The target was the cell division protein FtsK from Pseudonocardiaceae: MDDVEGSTLLADIASIFGADEDKLWSETVVSRLAELRPSVYGPWAEQESKAMAAQLAATLKPYGVRTGQVWGTDSATGKGANRRGITRDDITGAITDGD

The starting antibody Fv, numbered sequentially along each chain, was: VH: QVQLQQSDAELVKPGASVKISCKASGYTSDIGLLHWVKQKPEQGLEWIGYIISFINFPKYNEKFKGKATLTADKSSSTAYMQLNSLTSEDSAVYFCKMQFPGYWGQGTTLTVSS VL: DIVMTQSQKFMSTSLGNRVSVTCKASQNVGGLVAWFQQKPGQSPKTLIYSASYRHSGVPDRFTGSGSGTDFTLTINNVQSEDLAEYFCQQEYSLPYTFGGGTKLEIK

Structure prediction before any mutation:
Amino acid sequence: MDDVEGSTLLADIASIFGADEDKLWSETVVSRLAELRPSVYGPWAEQESKAMAAQLAATLKPYGVRTGQVWGTDSATGKGANRRGITRDDITGAITDGD
Amino acid sequence: QVQLQQSDAELVKPGASVKISCKASGYTSDIGLLHWVKQKPEQGLEWIGYIISFINFPKYNEKFKGKATLTADKSSSTAYMQLNSLTSEDSAVYFCKMQFPGYWGQGTTLTVSS
Amino acid sequence: DIVMTQSQKFMSTSLGNRVSVTCKASQNVGGLVAWFQQKPGQSPKTLIYSASYRHSGVPDRFTGSGSGTDFTLTINNVQSEDLAEYFCQQEYSLPYTFGGGTKLEIK
């Protein structure tokens, strides 16, 4: 079982936000993490979307980051939805607070 | 394709400071999270730290705290590393590197000479 | 700090051979190891990330393997352009330390 150290986890998540992205659905975060470090995050992306969100929420809990409802648009369908997700500010806040 | 273009080589005297730049260009100009790495002749690579460009927040290898200062200007897609109180031990090639994709800059040679 | 050890500083081989460059971590780093190639006078280039995944544009004769503490970069069918120094790096825990490098020479 491959673990990731917390400071690396938070840096990884910060790195996968695009310049103009303030919020991301948990499934988008997990998918991008799996591209970034497939040996660590790949297994997370093999789960259904609700399980991906639960995995991310559980992993972030020790760092004081909570998931919440995030409005977004499904790029495949063009339809809007509220899904579990995180904000860039919550991640960067966790990084700066732990410093 | 993303390219990282670093500033030109520097020749400086001991005690001076230098500021090395690293600019992202290509079809995306987003620096994101950028690492800095030191390479001395005949020695290995040392990780200096990273900068999270969109909040201008650095993390340092403890060895380089006080020596290096990392900053970023996201509007110009440029990151900077300032090296203070230079000595001959700071003579090296310095690289920037993106977190993902893992592209490297071409390197900036710093020579500190009395 | 996590120490990354490349026990062989120099290796010599002939065109077409298989060579393996090893890297040992002083503690478990999972699969968070990258491999870089640095040709003389050039910047490093990322070959392998996440222990075994090839970076874009890297020929499939380069393969990475290992997890935990023992990692290997294998170069099959060595070509003349593979003359370079090879470095591993752990990305598990700050600071992200590098191995000392392995210089590959081709006879």

Every structure and effect described here was predicted by computer, and none was measured.

The first candidate combined VH I55L with VL L32W, Y49N and S50K. VH I55 had rested against target T92, and VL L32 against V4, R37 and V40. VL Y49 and S50 had both met target P38, with S50 also touching R37 and hydrogen-bonding to S39. Computed binding fell sharply, and the starting design remained the template, the design to build on. No reliable pose emerged. A bulky tryptophan and a positive lysine near target R37 were plausible culprits, though neither was tested alone.

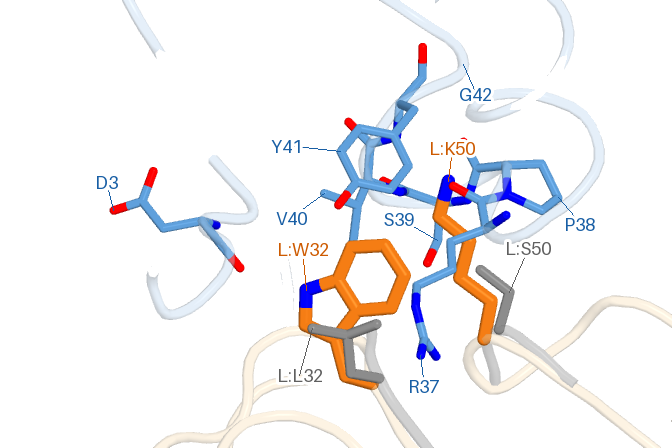
VL L32W and S50K overlaid on the starting pose near target R37 to V40, with old side chains gray, new ones orange and target residues blue. Each close-up shows one of several predicted models, with close polar atoms joined by dashes; the text follows the consensus of the predictions, so the two can differ.

Next came VL Y92P in CDR-L3, where the tyrosine lay against target V4 and E5 and its backbone hydrogen-bonded to T8. Computed binding held about level, and the template stayed. Proline kept no lasting contact, and the salt bridge from VH K59 to target D99 disappeared. New contacts from VH F100 to target I16 and VL G31 to D2 may have compensated.

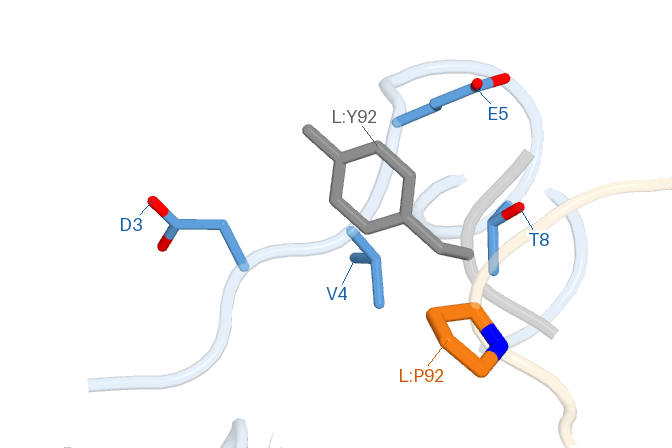
VL Y92P beside target D3, V4, E5 and T8.

The third candidate carried VH D30S, I31M and F57V with VL Y53F. VH D30 had hydrogen-bonded to the backbone of target A19, I31 had no regular partner, and F57 covered I95, T96 and D99. VL Y53 leaned on target P38. Computed binding went up, and this became the template. VH S30 and M31 held no persistent contacts, V57 only grazed its helix, and VL F53 kept P38. Meanwhile, VH F54 moved onto target G18 and A19, and VH I55 reached R88. CDR-H2 may have settled better with a smaller residue at 57, but no single mutation could be credited.

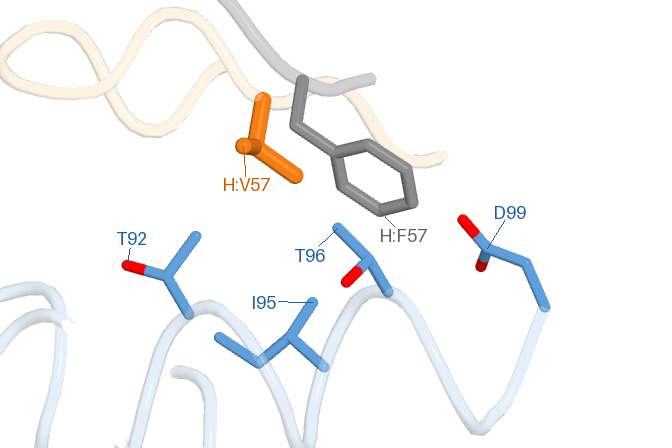
VH F57V facing target T92, I95, T96 and D99.

VH G32P and V57I followed, at residues that had only brushed target S15 and the I95–T96 pair, respectively. The pair of mutations lowered computed binding and was dropped. VH I57 met target T96, but P32 found no partner. VH F54 lost target G18, I55 lost R88, and K74 lost a hydrogen bond to the A19 backbone. A stiffer CDR-H1 or extra bulk at 57 could have displaced the loops.

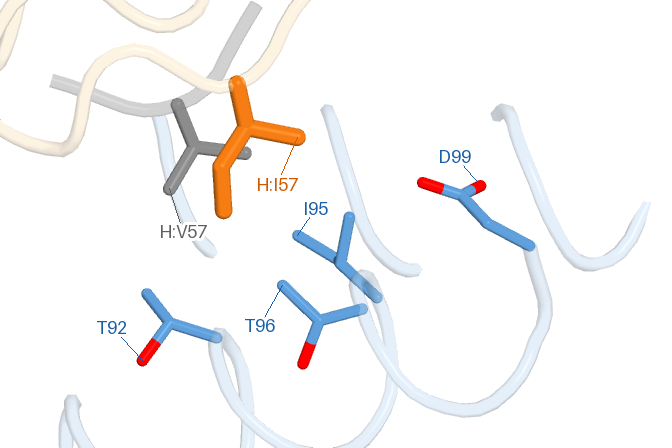
VH V57I with target T92, I95, T96 and D99.

VH P58G changed a CDR-H2 residue with no regular target contact. Computed binding went down, so the proline stayed. Glycine made no contact either, but VH F54 traded target G18 for R88, and VH K74 again lost its bond to A19. Proline restricts a backbone while glycine frees it, so P58 probably helped hold the loop in shape.

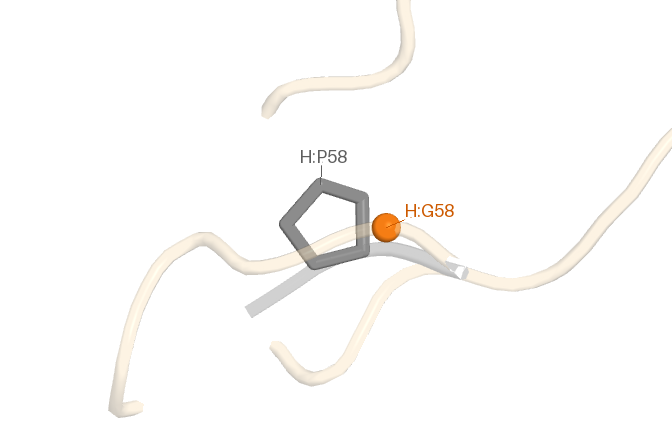
VH P58G, with no target residue close enough to be drawn.

In CDR-H1, VH L34I also replaced a residue without a stable target partner. It made essentially no difference to computed binding and was not kept. Isoleucine likewise stayed out of the interface, and the similar hydrophobic side chain presumably filled the same role.

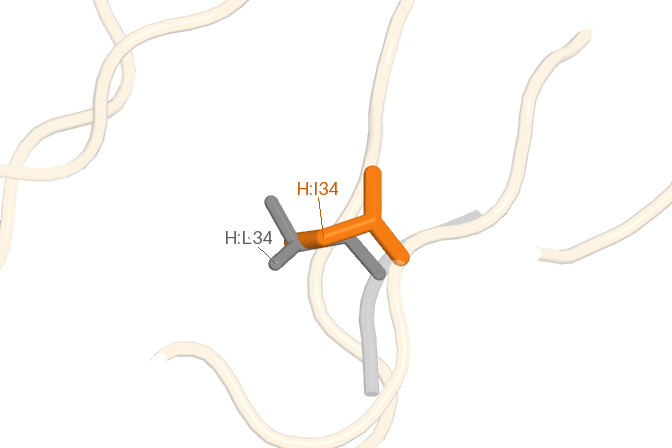
VH L34I, with no target residue within drawing range.

The next candidate paired VH L33S with VL S93A. The leucine had sat against target A11 and S15, while the serine skimmed E5. Down went computed binding, leaving the template as it was. VL A93 rested on target E5 and VH M31 reached R32, but VH S33 scarcely met S15 and left A11, and VH I55 lost T92. The likelier cause was removing the leucine, whose hydrophobic bulk suited the small side chains on that helix face.

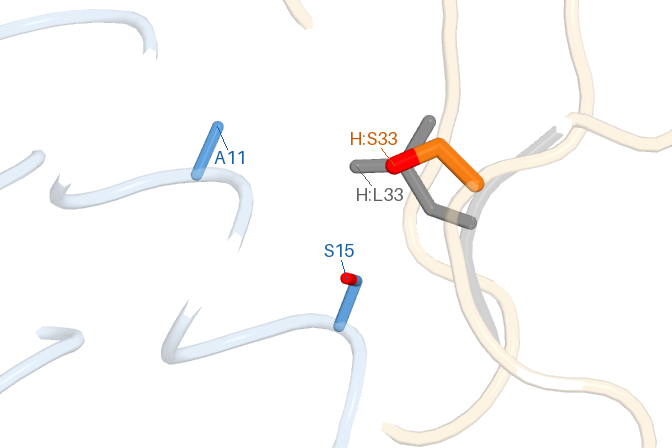
VH L33S opposite target A11 and S15.

VL L32N altered a CDR-L1 leucine then lying against target R37 and V40. This mutation alone raised computed binding and entered the template. Asparagine hydrogen-bonded to target R37 and the backbone of D3. The VL E91 backbone also bonded to R37, VL Y92 reached D3, and VH Q99 met S15, while VL G31 and S50 lost contacts with S39 and P38, respectively. An amide can both donate and accept hydrogen bonds, which apparently suited this polar site better than leucine did.

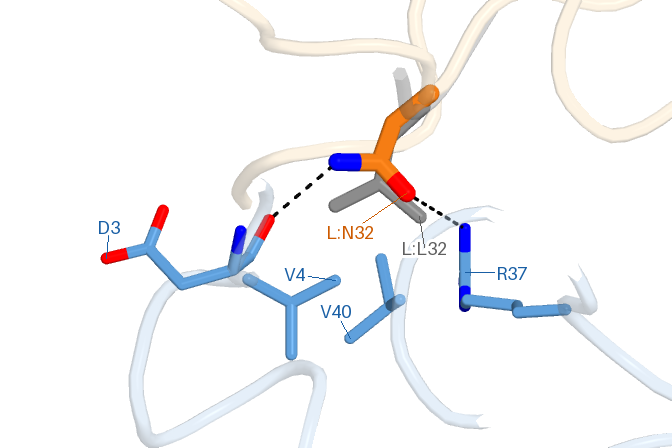
VL L32N among target D3, V4, R37 and V40.

Then came VH S30L and VL F53E. The serine had been just within reach of target G18 and A19, and the phenylalanine lay on P38. Computed binding hardly moved, and neither was retained. VH L30 made no lasting contact, while VL E53 still met P38, suggesting that this position did not need an aromatic ring.

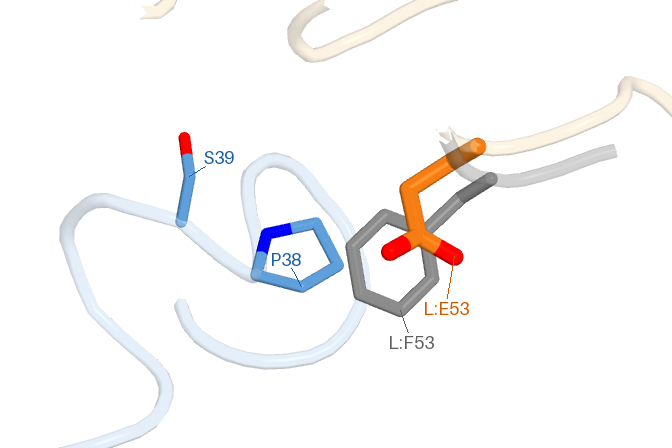
VL F53E next to target P38 and S39.

Another candidate joined VH S30V, again at the fringe of target G18 and A19, with VL S93K, whose serine now rested on E5. The result was about the same computed binding, and the same template. VH V30 found no partner, and VL K93 touched E5 without forming a salt bridge. The backbones of VL E91 and L94 gained hydrogen bonds to target T8 and S7, but VL N32 and E91 lost theirs to R37, perhaps an even trade.

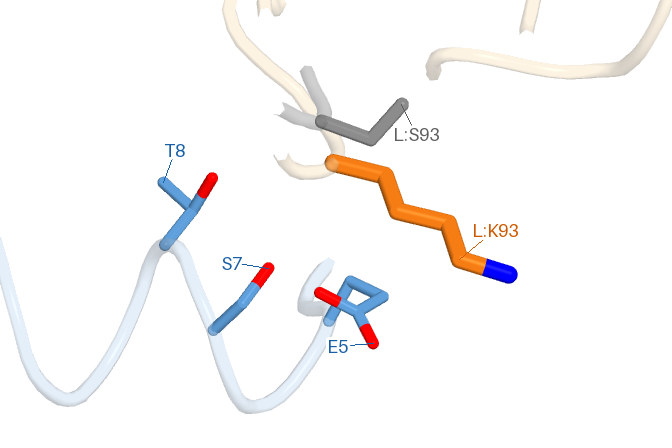
VL S93K near target E5, S7 and T8.

VH Y50N and F100Y were tried with VL F53W and Y96E. VH Y50 had contacted target A11, and F100 had covered E35 and L36. VL F53 met target P38, and Y96 hydrogen-bonded to T8. Computed binding dropped steeply, and the set was discarded. VH Y100 and VL W53 preserved the old contacts, with W53 adding S39, but VH N50 and VL E96 lost hold of the target. VH Q99 also lost its bond to target D12. Shortening both tyrosines probably left the T8–A11 helix face poorly covered.

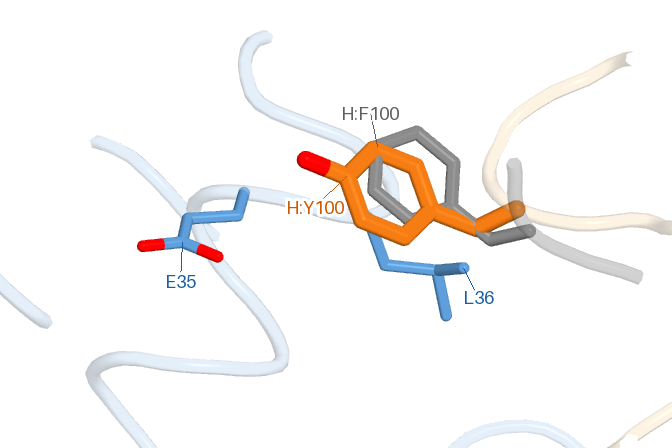
VH F100Y alongside target E35 and L36.

The following candidate combined VH F54R with VL S50E, Y92A and L94F. VH F54 had lain against target G18, A19 and R88. VL S50 hydrogen-bonded to target S39, Y92 ran along D3 to E5 with backbone bonds to E5 and T8, and L94 touched S7. A large fall in computed binding left the template in place. VH R54 sat near the like-charged R88, VL A92 and F94 made only glancing contacts, and the VH K59 salt bridge vanished, although VL E50 kept the S39 bonds. Charge repulsion was a likely contributor. The lost tyrosine was harder to blame, since proline had been tolerated there.

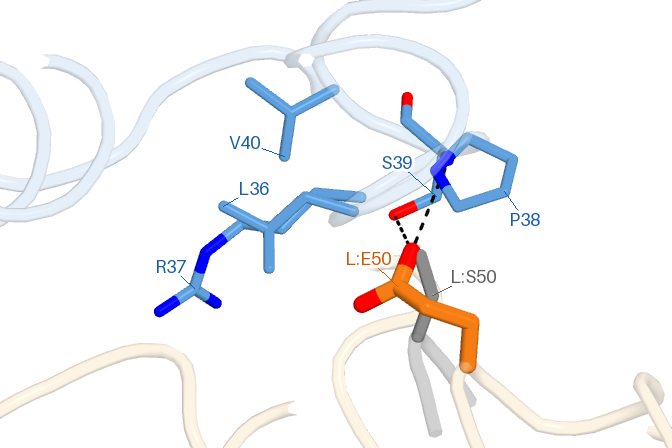
VL S50E beside target L36 through V40.

VH S30D and F54W came next, with VL N32L and F53Y. VH S30 had grazed target G18 and A19, and F54 contacted both, along with R88. VL N32 bonded to target D3 and R37, and F53 met P38. Computed binding declined, so none was adopted. VH W54 spread across A14, F17, A19 and R88 and bonded to the A14 backbone, while VH D30 and VL Y53 changed little. VL L32 exchanged the asparagine's hydrogen bonds for contacts with V4, R37 and V40. That reversal of an earlier gain may have explained the decline, leaving the tryptophan's own effect unknown.

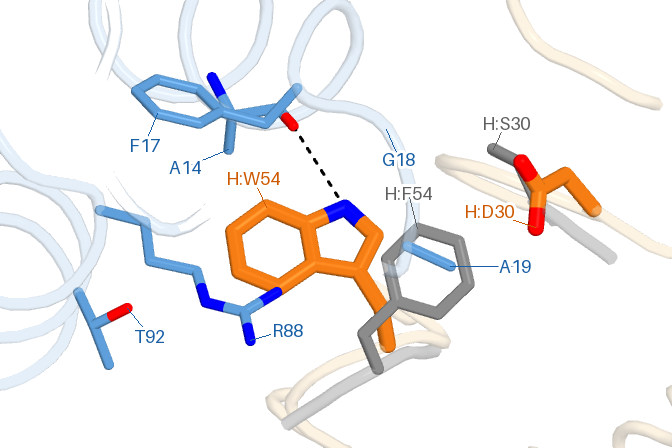
VH F54W and S30D near target A14, F17, G18, A19, R88 and T92.

Another candidate held VH F54M and VL N32W, Y49N and F53R. VH F54 had covered target G18, A19 and R88, VL N32 had bonded to D3 and R37, and VL Y49 and F53 had both met P38. Computed binding plunged, and the template was unchanged. The complex could not be placed with confidence. As in the first candidate, VL W32 and N49 were present, implicating crowding at 32, loss of the framework tyrosine, or both.

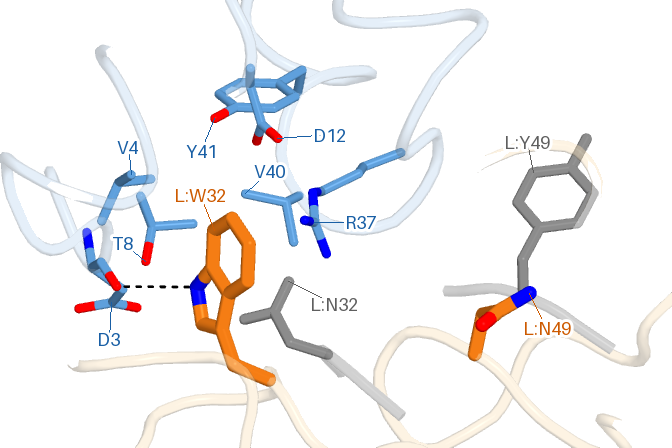
VL N32W and Y49N near target D3, V4, T8, D12, R37, V40 and Y41.

VH S29F was paired with VL F53L. The serine had no regular target contact, and the phenylalanine lay on P38. Computed binding rose, making this the template. Neither new side chain held the target. Instead, VH G32 formed a backbone-to-backbone bond with target S15, VH K59 bonded to the I95 backbone, and VH F100 reached R37, while VH K74 lost A19 and VH Q99 lost its bond to D12. VH F29 may have reshaped CDR-H1 from within, but the contacts did not reveal which mutation mattered.

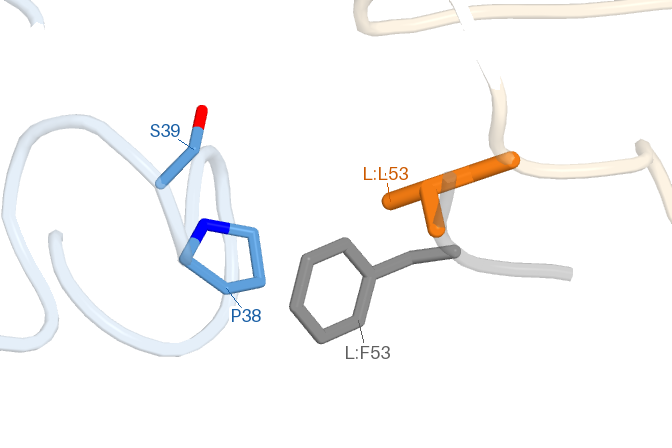
VL F53L near target P38 and S39.

That candidate was the best overall, with computed binding far above the start and a confidently predicted interface. It carried VH S29F, D30S, I31M and F57V, plus VL L32N and Y53L: VH: QVQLQQSDAELVKPGASVKISCKASGYTFSMGLLHWVKQKPEQGLEWIGYIISFINVPKYNEKFKGKATLTADKSSSTAYMQLNSLTSEDSAVYFCKMQFPGYWGQGTTLTVSS VL: DIVMTQSQKFMSTSLGNRVSVTCKASQNVGGNVAWFQQKPGQSPKTLIYSASLRHSGVPDRFTGSGSGTDFTLTINNVQSEDLAEYFCQQEYSLPYTFGGGTKLEIK

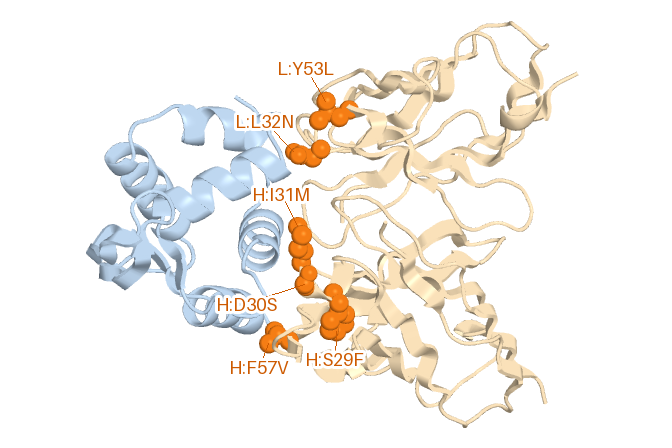
The final complex, with the target pale blue, the binder pale orange and side chains that differ from the start as orange spheres.

The predictions favored hydrophobic cover for the target's A11–A19 stretch, supplied by VH L33, Y50, I52 and F54. VH I55 met target R88 and T92, VH F100 covered L36 and R37, and a positive VH K59 paired with D99. Around target D2 to T8 and R37, hydrogen bonding was prominent, through the backbone of CDR-L3, VL S93 and Y96, and above all a small amide at VL 32, the only gain isolated to one mutation. VH 30 and VL 53 tolerated varied side chains, and a compact valine served at VH 57.

The predictions argued against glycine in place of VH P58. Less certainly, because these mutations came in groups, they disfavored tryptophan at VL 32, positive charge facing target R88, proline at VH 32, and shrinking VH L33 or the tyrosines at VH 50, VL 49 and VL 96.